Interviewer: The target is ferrous iron transport protein A from Bacillota: MEGTLKKGFFSRLKGSTKKKSSIDNLSKGKINKDYRITEIKSHDEELDNFLFSLGCYEGEMITLISILGGNYIINIKDARYSIDKDLASAIKIEGK

The starting nanobody, numbered sequentially along its chain, is: QVQLQESGGGLVQPGGSLRLSCAASGFTFSKYWMYWVRQAPEKGLEWVSVILSKRNRTYYADSVKGRFTVSRDNAKNTLYLQMNSLKPEDAAQYYCAKGGGRSGPLEFDVRGQGTQVTVSS

Backbone model:
Amino acid sequence: MEGTLKKGFFSRLKGSTKKKSSIDNLSKGKINKDYRITEIKSHDEELDNFLFSLGCYEGEMITLISILGGNYIINIKDARYSIDKDLASAIKIEGK
Amino acid sequence: QVQLQESGGGLVQPGGSLRLSCAASGFTFSKYWMYWVRQAPEKGLEWVSVILSKRNRTYYADSVKGRFTVSRDNAKNTLYLQMNSLKPEDAAQYYCAKGGGRSGPLEFDVRGQGTQVTVSS
């Protein structure tokens, strides 16, 4: 199985130790906190591709700068963007 | 051949408004993401806004969110940028650009020649 280290192995370890975390995507993140992106996943391939075009890849660091209404201000690769909750929810994260 | 031509720039006072247009030809306009980007003197190119193709979703740079609105008219092959509450820091040459897919925000297939926006008291 070529992908075993990615999902199968990692899921077993994470499932037993991480299920207590309530912050699993950026829409639930804390302001001014840096997060590591673990996955980009939404229900719309176009949104996923847009996030990839901003440099939002697994392993990249992203900062939630502020939230104003439905707008999430993010910093990724030294640039700031205003995204909505759909995009913020698609950014899966692992906090410290 | 792909052509993009911006218009609608000009001189405006702080707090004022402008509406930019971008006439597109030479490609199937409705199938591509379209961008507005800008460049101020002695600065790099800055992404301003995008409108996606499948559901026409729009996204903005933090600096312009709430003041600028991107839209498109696929029947007229025209991209628009409504700029309200203009600030001196918005002064720049504005370009429309055709996206090529999964590139970063400043990686475009083609951009136009631009239109100048000047904001001064």
């Amino acid at each position: 199985m070529e992908g075993t280290l990615k999902k199968g192995f990692f899921s077993r370890l994470k499932g037993s130790t991480k299920k207590k975390s309530s912050i699993d995507n950026l829409s639930k993140g804390k302001i001014n906190k840096d997060y590591r992106i673990t996955e980009i996943k939404s229900h719309d391939e176009e949104l996923d591709n847009f996030l990839f075009s901003l440099g939002c890849y697994e392993g990249e660091m992203i900062t939630l700068i502020s939230i104003l209404g439905g707008n999430y201000i993010i910093n990724i690769k030294d640039a700031r963007y205003s995204i909505d909750k759909d995009l913020a929810s698609a950014i899966k994260i692992e906090g410290k | 051949q792909v052509q993009l031509q911006e218009s609608g720039g000009g001189l405006v006072q702080p707090g004022g408004s402008l509406r930019l247009s971008c006439a597109a030809s030479g490609f199937t306009f409705s199938k591509y993401w379209m961008y507005w980007v800008r460049q101020a003197p002695e600065k790099g190119l800055e992404w301003v806004s995008v409108i996606l193709s499948k559901r026409n979703r729009t996204y903005y740079a933090d600096s312009v969110k709430g003041r600028f609105t991107v839209s498109r008219d696929n029947a007229k092959n025209t991209l628009y940028l409504q700029m309200n509450s203009l600030k001196p820091e918005d002064a720049a040459q504005y370009y429309c650009a055709k996206g090529g897919g999964r590139s970063g925000p400043l990686e475009f297939d083609v951009r136009g020649q631009g239109t100048q926006v000047t904001v001064s008291s």

Designer: Every structure and every effect on binding here is computed, not measured.

Interviewer: The first trial changes binder Gly100 to Asp and Pro105 to Val, both in CDR3. The glycine has no stable target contact, and the proline grazes target Ser53. Quick sanity check: gain, loss, or wash?

Designer: A predicted gain, so both mutations enter the working design. Asp100 finds no steady partner and Val105 still only grazes target Ser53, so the contacts don't explain the gain or show which mutation matters.

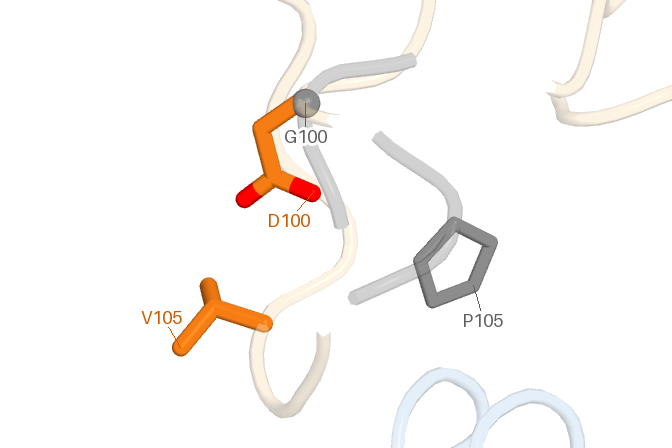
Binder Gly100 to Asp and Pro105 to Val, old side chains in gray overlaid on the new pose in orange, with no target residues (otherwise blue) close enough to draw. These views use one predicted model apiece and draw its polar contacts as dashes; the text follows the consensus of the predictions, so the two can differ.

Interviewer: Next come binder Leu52 to His in CDR2 and Leu106 to Gly in CDR3. Leu52 rests against target Glu46 and Phe50; Leu106 has no lasting contact. Do these make the binder weaker?

Designer: Yes, much weaker by prediction, with no reliable binding pose. Histidine may suit the greasy phenylalanine poorly, or glycine may loosen CDR3.

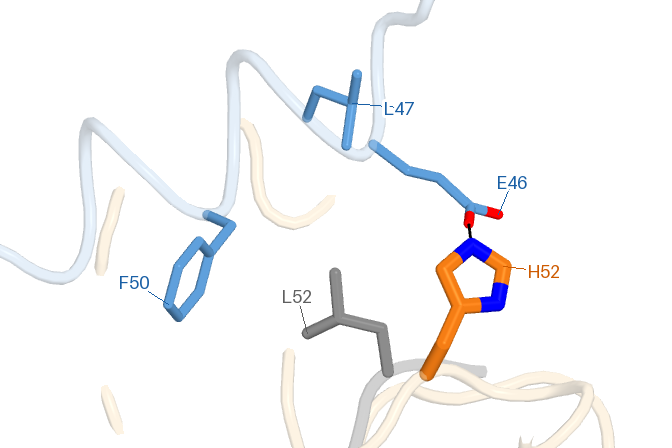
Binder Leu52 to His, with target Glu46, Leu47 and Phe50.

Interviewer: Take binder Arg57 to Met in CDR2 and Gly104 to Thr in CDR3. Arg57 touches target Leu47 and forms a salt bridge with Asp86; Gly104 skims target Phe52, Ser53 and Tyr57. Would this variant outcompete the working design?

Designer: No, it is predicted to lose badly, and its placement is uncertain. Losing a positive charge beside the target's aspartate could hurt, but so could crowding by threonine.

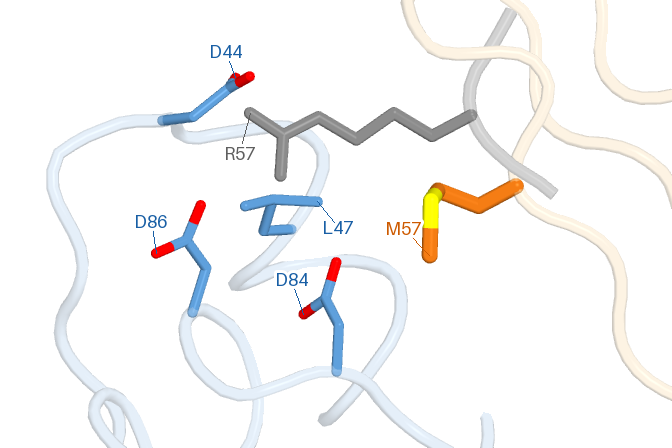
Binder Arg57 to Met, with target Asp44, Leu47, Asp84 and Asp86.

Interviewer: In CDR2, binder Leu52 lies against target Glu46 and Phe50, and binder Ser53 hydrogen-bonds to that glutamate through backbone and side chain. Evaluate Leu52 to Ile with Ser53 to His: better, worse, or equivalent?

Designer: A far worse predicted binder, without a dependable pose. Altered branching or histidine's bulk might disturb the fit around target Glu46.

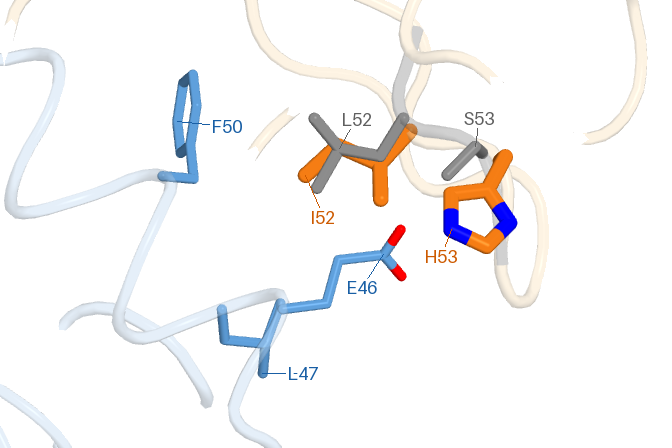
Binder Leu52 to Ile and Ser53 to His, with target Glu46, Leu47 and Phe50.

Interviewer: Now binder Ser53 to Val alone, replacing the hydroxyl that bonds to target Glu46. Gain, loss, or wash?

Designer: A computed gain, and Val53 joins the working design. Only the backbone hydrogen bond to target Glu46 remains, so the hydroxyl appears dispensable. A compact, nonpolar, branched side chain may steady the loop.

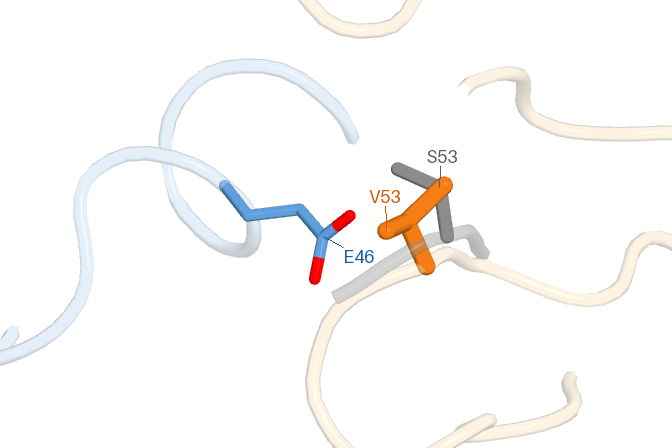
Binder Ser53 to Val, with target Glu46.

Interviewer: Binder Asn56, in CDR2, has no persistent target contact. Does Asn56 to Gly weaken binding?

Designer: No, predicted binding is about the same. Glycine makes no steady contact either, which probably explains the indifference. The working design keeps Asn56.

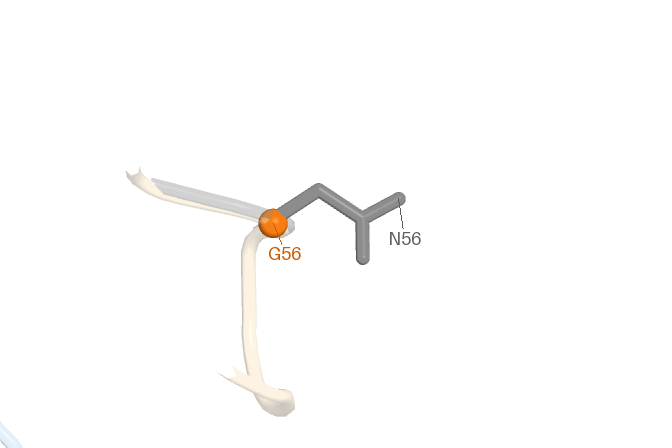
Binder Asn56 to Gly, with no target residue close enough to draw.

Interviewer: Binder Val53 holds target Glu46 through its backbone. Would a Val53 to Asn variant outcompete the working design?

Designer: No, it is expected to lose by a wide margin. The backbone bond survives, but salt bridges vanish between binder Lys54 and target Asp44, and between binder Arg57 and target Asp84. Asparagine may reshape the loop and misalign those charges.

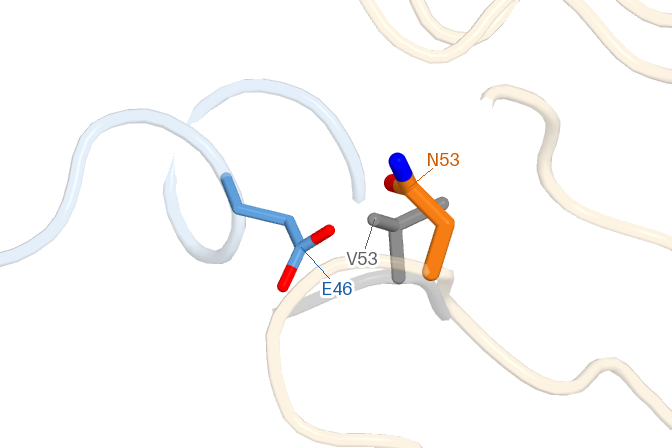
Binder Val53 to Asn, with target Glu46.

Interviewer: Binder Tyr59, in CDR2, nestles against target Phe50, Ile83, Asp84 and Leu87, and hydrogen-bonds to that aspartate. Evaluate Tyr59 to Arg: better, worse, or equivalent?

Designer: Far worse in the prediction, which cannot place the binder confidently. Although arginine could pair with aspartate, this largely hydrophobic patch probably prefers tyrosine's ring and hydroxyl.

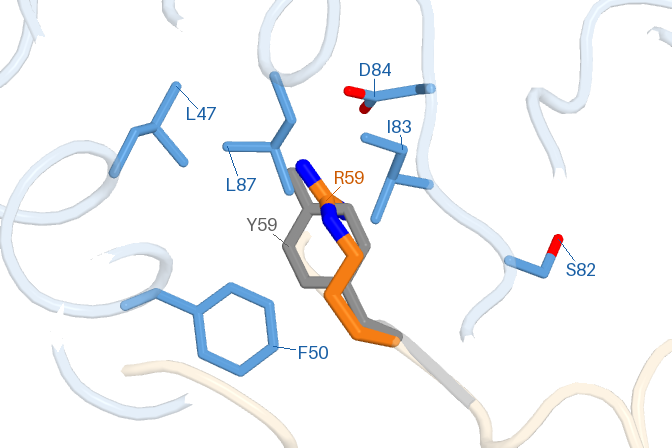
Binder Tyr59 to Arg, overlaid on the earlier pose, with target Phe50, Ile83, Asp84 and Leu87.

Interviewer: Next are binder Trp33 to Met, in CDR1, and Val53 to Thr. Trp33 covers target Glu46, Asn49 and Phe50, hydrogen-bonding to the glutamate, as Val53's backbone does. Gain, loss, or wash?

Designer: A large predicted loss. Met33 keeps the packing without the hydrogen bond, while Thr53 adds packing and a side-chain bond to target Glu46. Binder Tyr35 gains contact with target Phe50 and Ser53, but binder Leu52 leaves that phenylalanine. The new contacts apparently don't compensate, though neither mutation can be blamed alone.

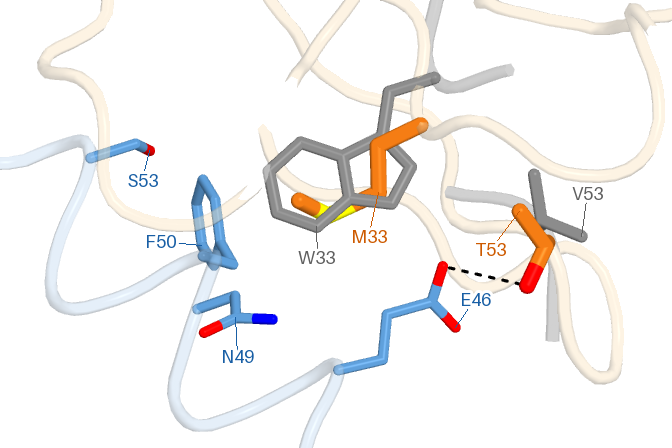
Binder Trp33 to Met and Val53 to Thr, with target Glu46, Asn49, Phe50 and Ser53.

Interviewer: Binder Lys54, in CDR2, lies against target Asp44 and Glu46, with a salt bridge to the former and a backbone hydrogen bond to the latter. Does Lys54 to Asn weaken binding?

Designer: Yes, modelled binding is much weaker. Asn54 hydrogen-bonds to both acids and keeps the backbone bond, but cannot form the salt bridge. This acidic patch seems to want a positive charge.

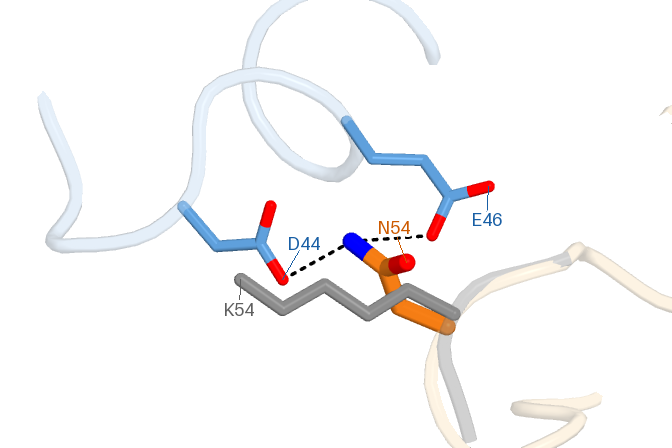
Binder Lys54 to Asn, with target Asp44 and Glu46.

Interviewer: Binder Trp33 to Thr replaces the ring over target Glu46, Asn49 and Phe50. Would that outcompete the working design?

Designer: No, it is predicted to lose. Thr33 scarcely reaches target Glu46, although binder Tyr35 now meets target Phe50. Threonine is probably too short to supply tryptophan's packing and hydrogen bond.

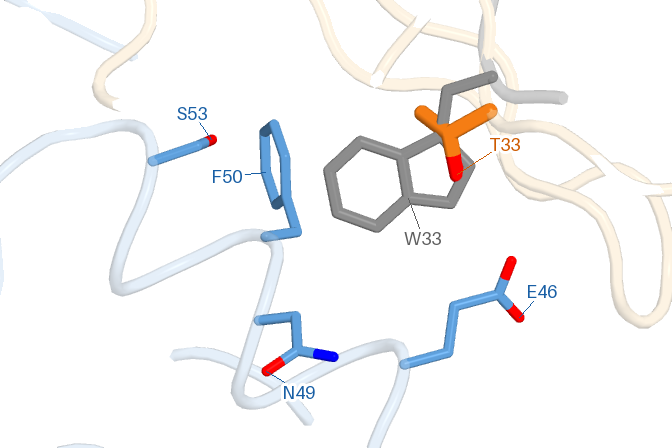
Binder Trp33 to Thr, with target Glu46, Asn49, Phe50 and Ser53.

Interviewer: Binder Gly99, in CDR3, makes no stable target contact. Evaluate Gly99 to Ser: better, worse, or equivalent?

Designer: A far better predicted binder, so the working design takes Ser99. It has no steady contact itself, but binder Val105 now settles against target Ser53, with a hydrogen bond between their backbones. Serine, less flexible than glycine, may favor a loop shape that reaches the target's helix.

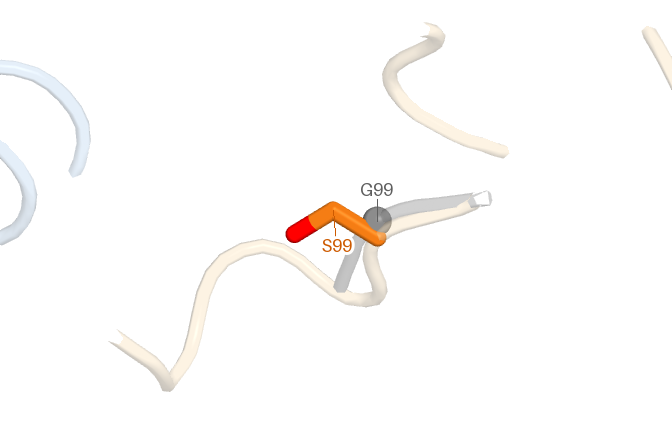
Binder Gly99 to Ser, with no target residue close enough to draw.

Interviewer: Now binder Trp33 to Thr comes with Val105 to Ile. Trp33 covers target Glu46, Asn49 and Phe50, and Val105 holds target Ser53. Gain, loss, or wash?

Designer: A large computed loss. Thr33 and Ile105 merely brush target Glu46 and Ser53, respectively. Binder Tyr35 picks up target Phe50 and Ser53, and binder Lys65 bonds to target Asn71. Thr33 is already unfavorable alone; the bulkier isoleucine may add to that by displacing the backbone bond.

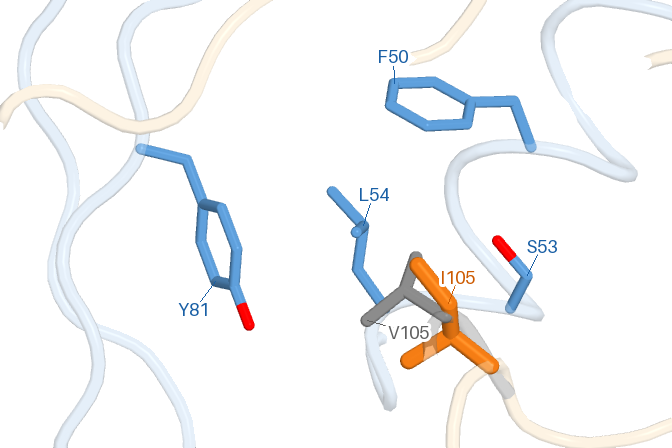
Binder Val105 to Ile, with target Phe50, Ser53, Leu54 and Tyr81.

Interviewer: Binder Gly104 now lightly touches target Ser53. Does Gly104 to Leu make the binder weaker?

Designer: Yes, far weaker as modelled. Leu104 reaches target Phe52, but binder Val105 loses its packing and backbone bond with target Ser53, and binder Tyr59 trades target Ile83 for Leu47. Accommodating leucine seems to pull CDR3 out of position.

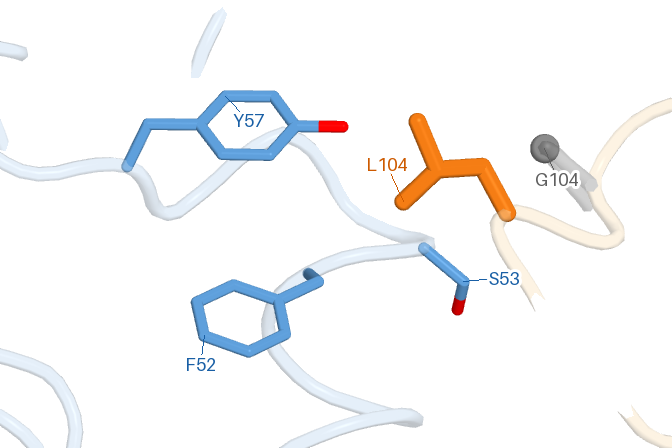
Binder Gly104 to Leu, the old binder overlaid on the new pose, with target Phe52, Ser53 and Tyr57.

Interviewer: Binder Tyr59 contacts target Phe50, Ile83 and Leu87 and hydrogen-bonds to Asp84. Would Tyr59 to Trp outcompete the working design?

Designer: No, it is expected to fall far behind. Trp59 keeps the same neighbors but loses the hydrogen bond. An aromatic ring apparently isn't enough; tyrosine's hydroxyl or smaller size may matter.

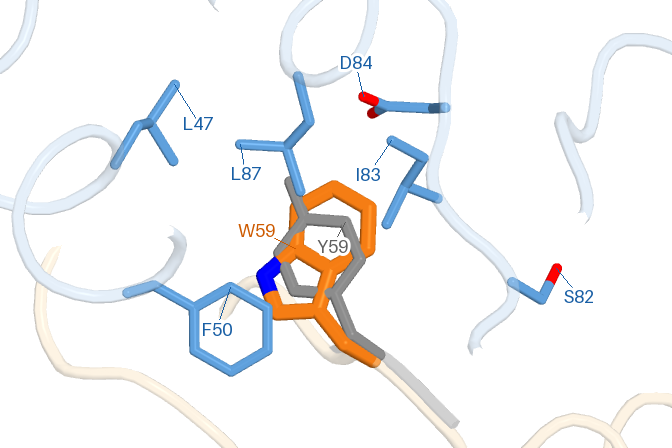
Binder Tyr59 to Trp, with target Phe50, Ile83, Asp84 and Leu87.

Interviewer: Evaluate binder Tyr59 to Lys, on that same patch, with Val105 to Ile, where valine holds target Ser53. Better, worse, or equivalent?

Designer: Far worse by prediction, with no trustworthy pose. Lysine lacks the ring and hydroxyl, which fits the other replacements of Tyr59, but isoleucine's share is unknown.

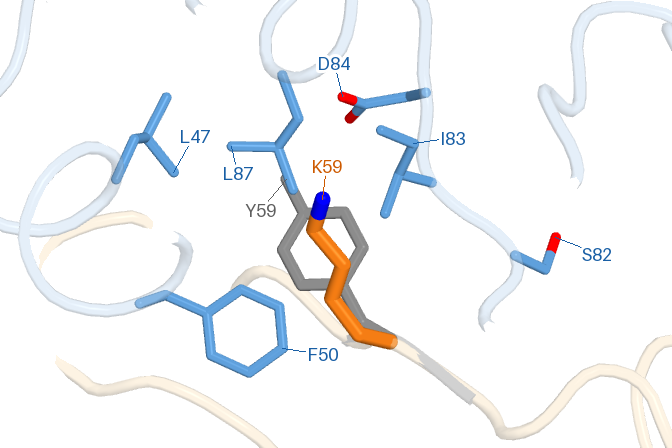
Binder Tyr59 to Lys, overlaid on the earlier pose, with target Phe50, Ile83, Asp84 and Leu87.

Interviewer: Which design is best overall?

Designer: The one carrying Ser53 to Val, Gly99 to Ser, Gly100 to Asp and Pro105 to Val. It is predicted to bind far better than the starting nanobody, with a confidently modelled interface.

Its sequence is: QVQLQESGGGLVQPGGSLRLSCAASGFTFSKYWMYWVRQAPEKGLEWVSVILVKRNRTYYADSVKGRFTVSRDNAKNTLYLQMNSLKPEDAAQYYCAKSDGRSGVLEFDVRGQGTQVTVSS

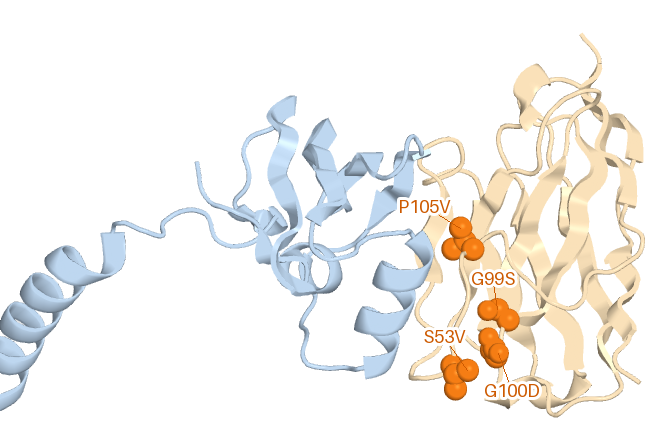
The whole final complex, target pale blue and binder pale orange, with side chains that differ from the start as orange spheres.

Interviewer: What does this target want from a binder?

Designer: The predictions favor hydrophobic cover for target Phe50, from binder Trp33, Trp47, Val50, Leu52 and Tyr59. Tryptophan at 33 and tyrosine at 59 also supply hydrogen bonds, to target Glu46 and Asp84 respectively. Positive charges suit the flanking acids: binder Lys54 for target Asp44, and probably binder Arg57 for target Asp84 and Asp86. Binder framework residues Tyr60, Asp62 and Lys65 meet the target's strand at Arg80 and Ser82, though no trial tests them.

Loop shape seems to matter too. The predictions favor valine at binder position 53, and a CDR3 with Ser99 and Gly104 that lets Val105 bond to the backbone of target Ser53. They disfavor shrinking binder Trp33, neutralizing Lys54, replacing Tyr59, putting asparagine at 53 or adding bulk at 104, even when new contacts appear.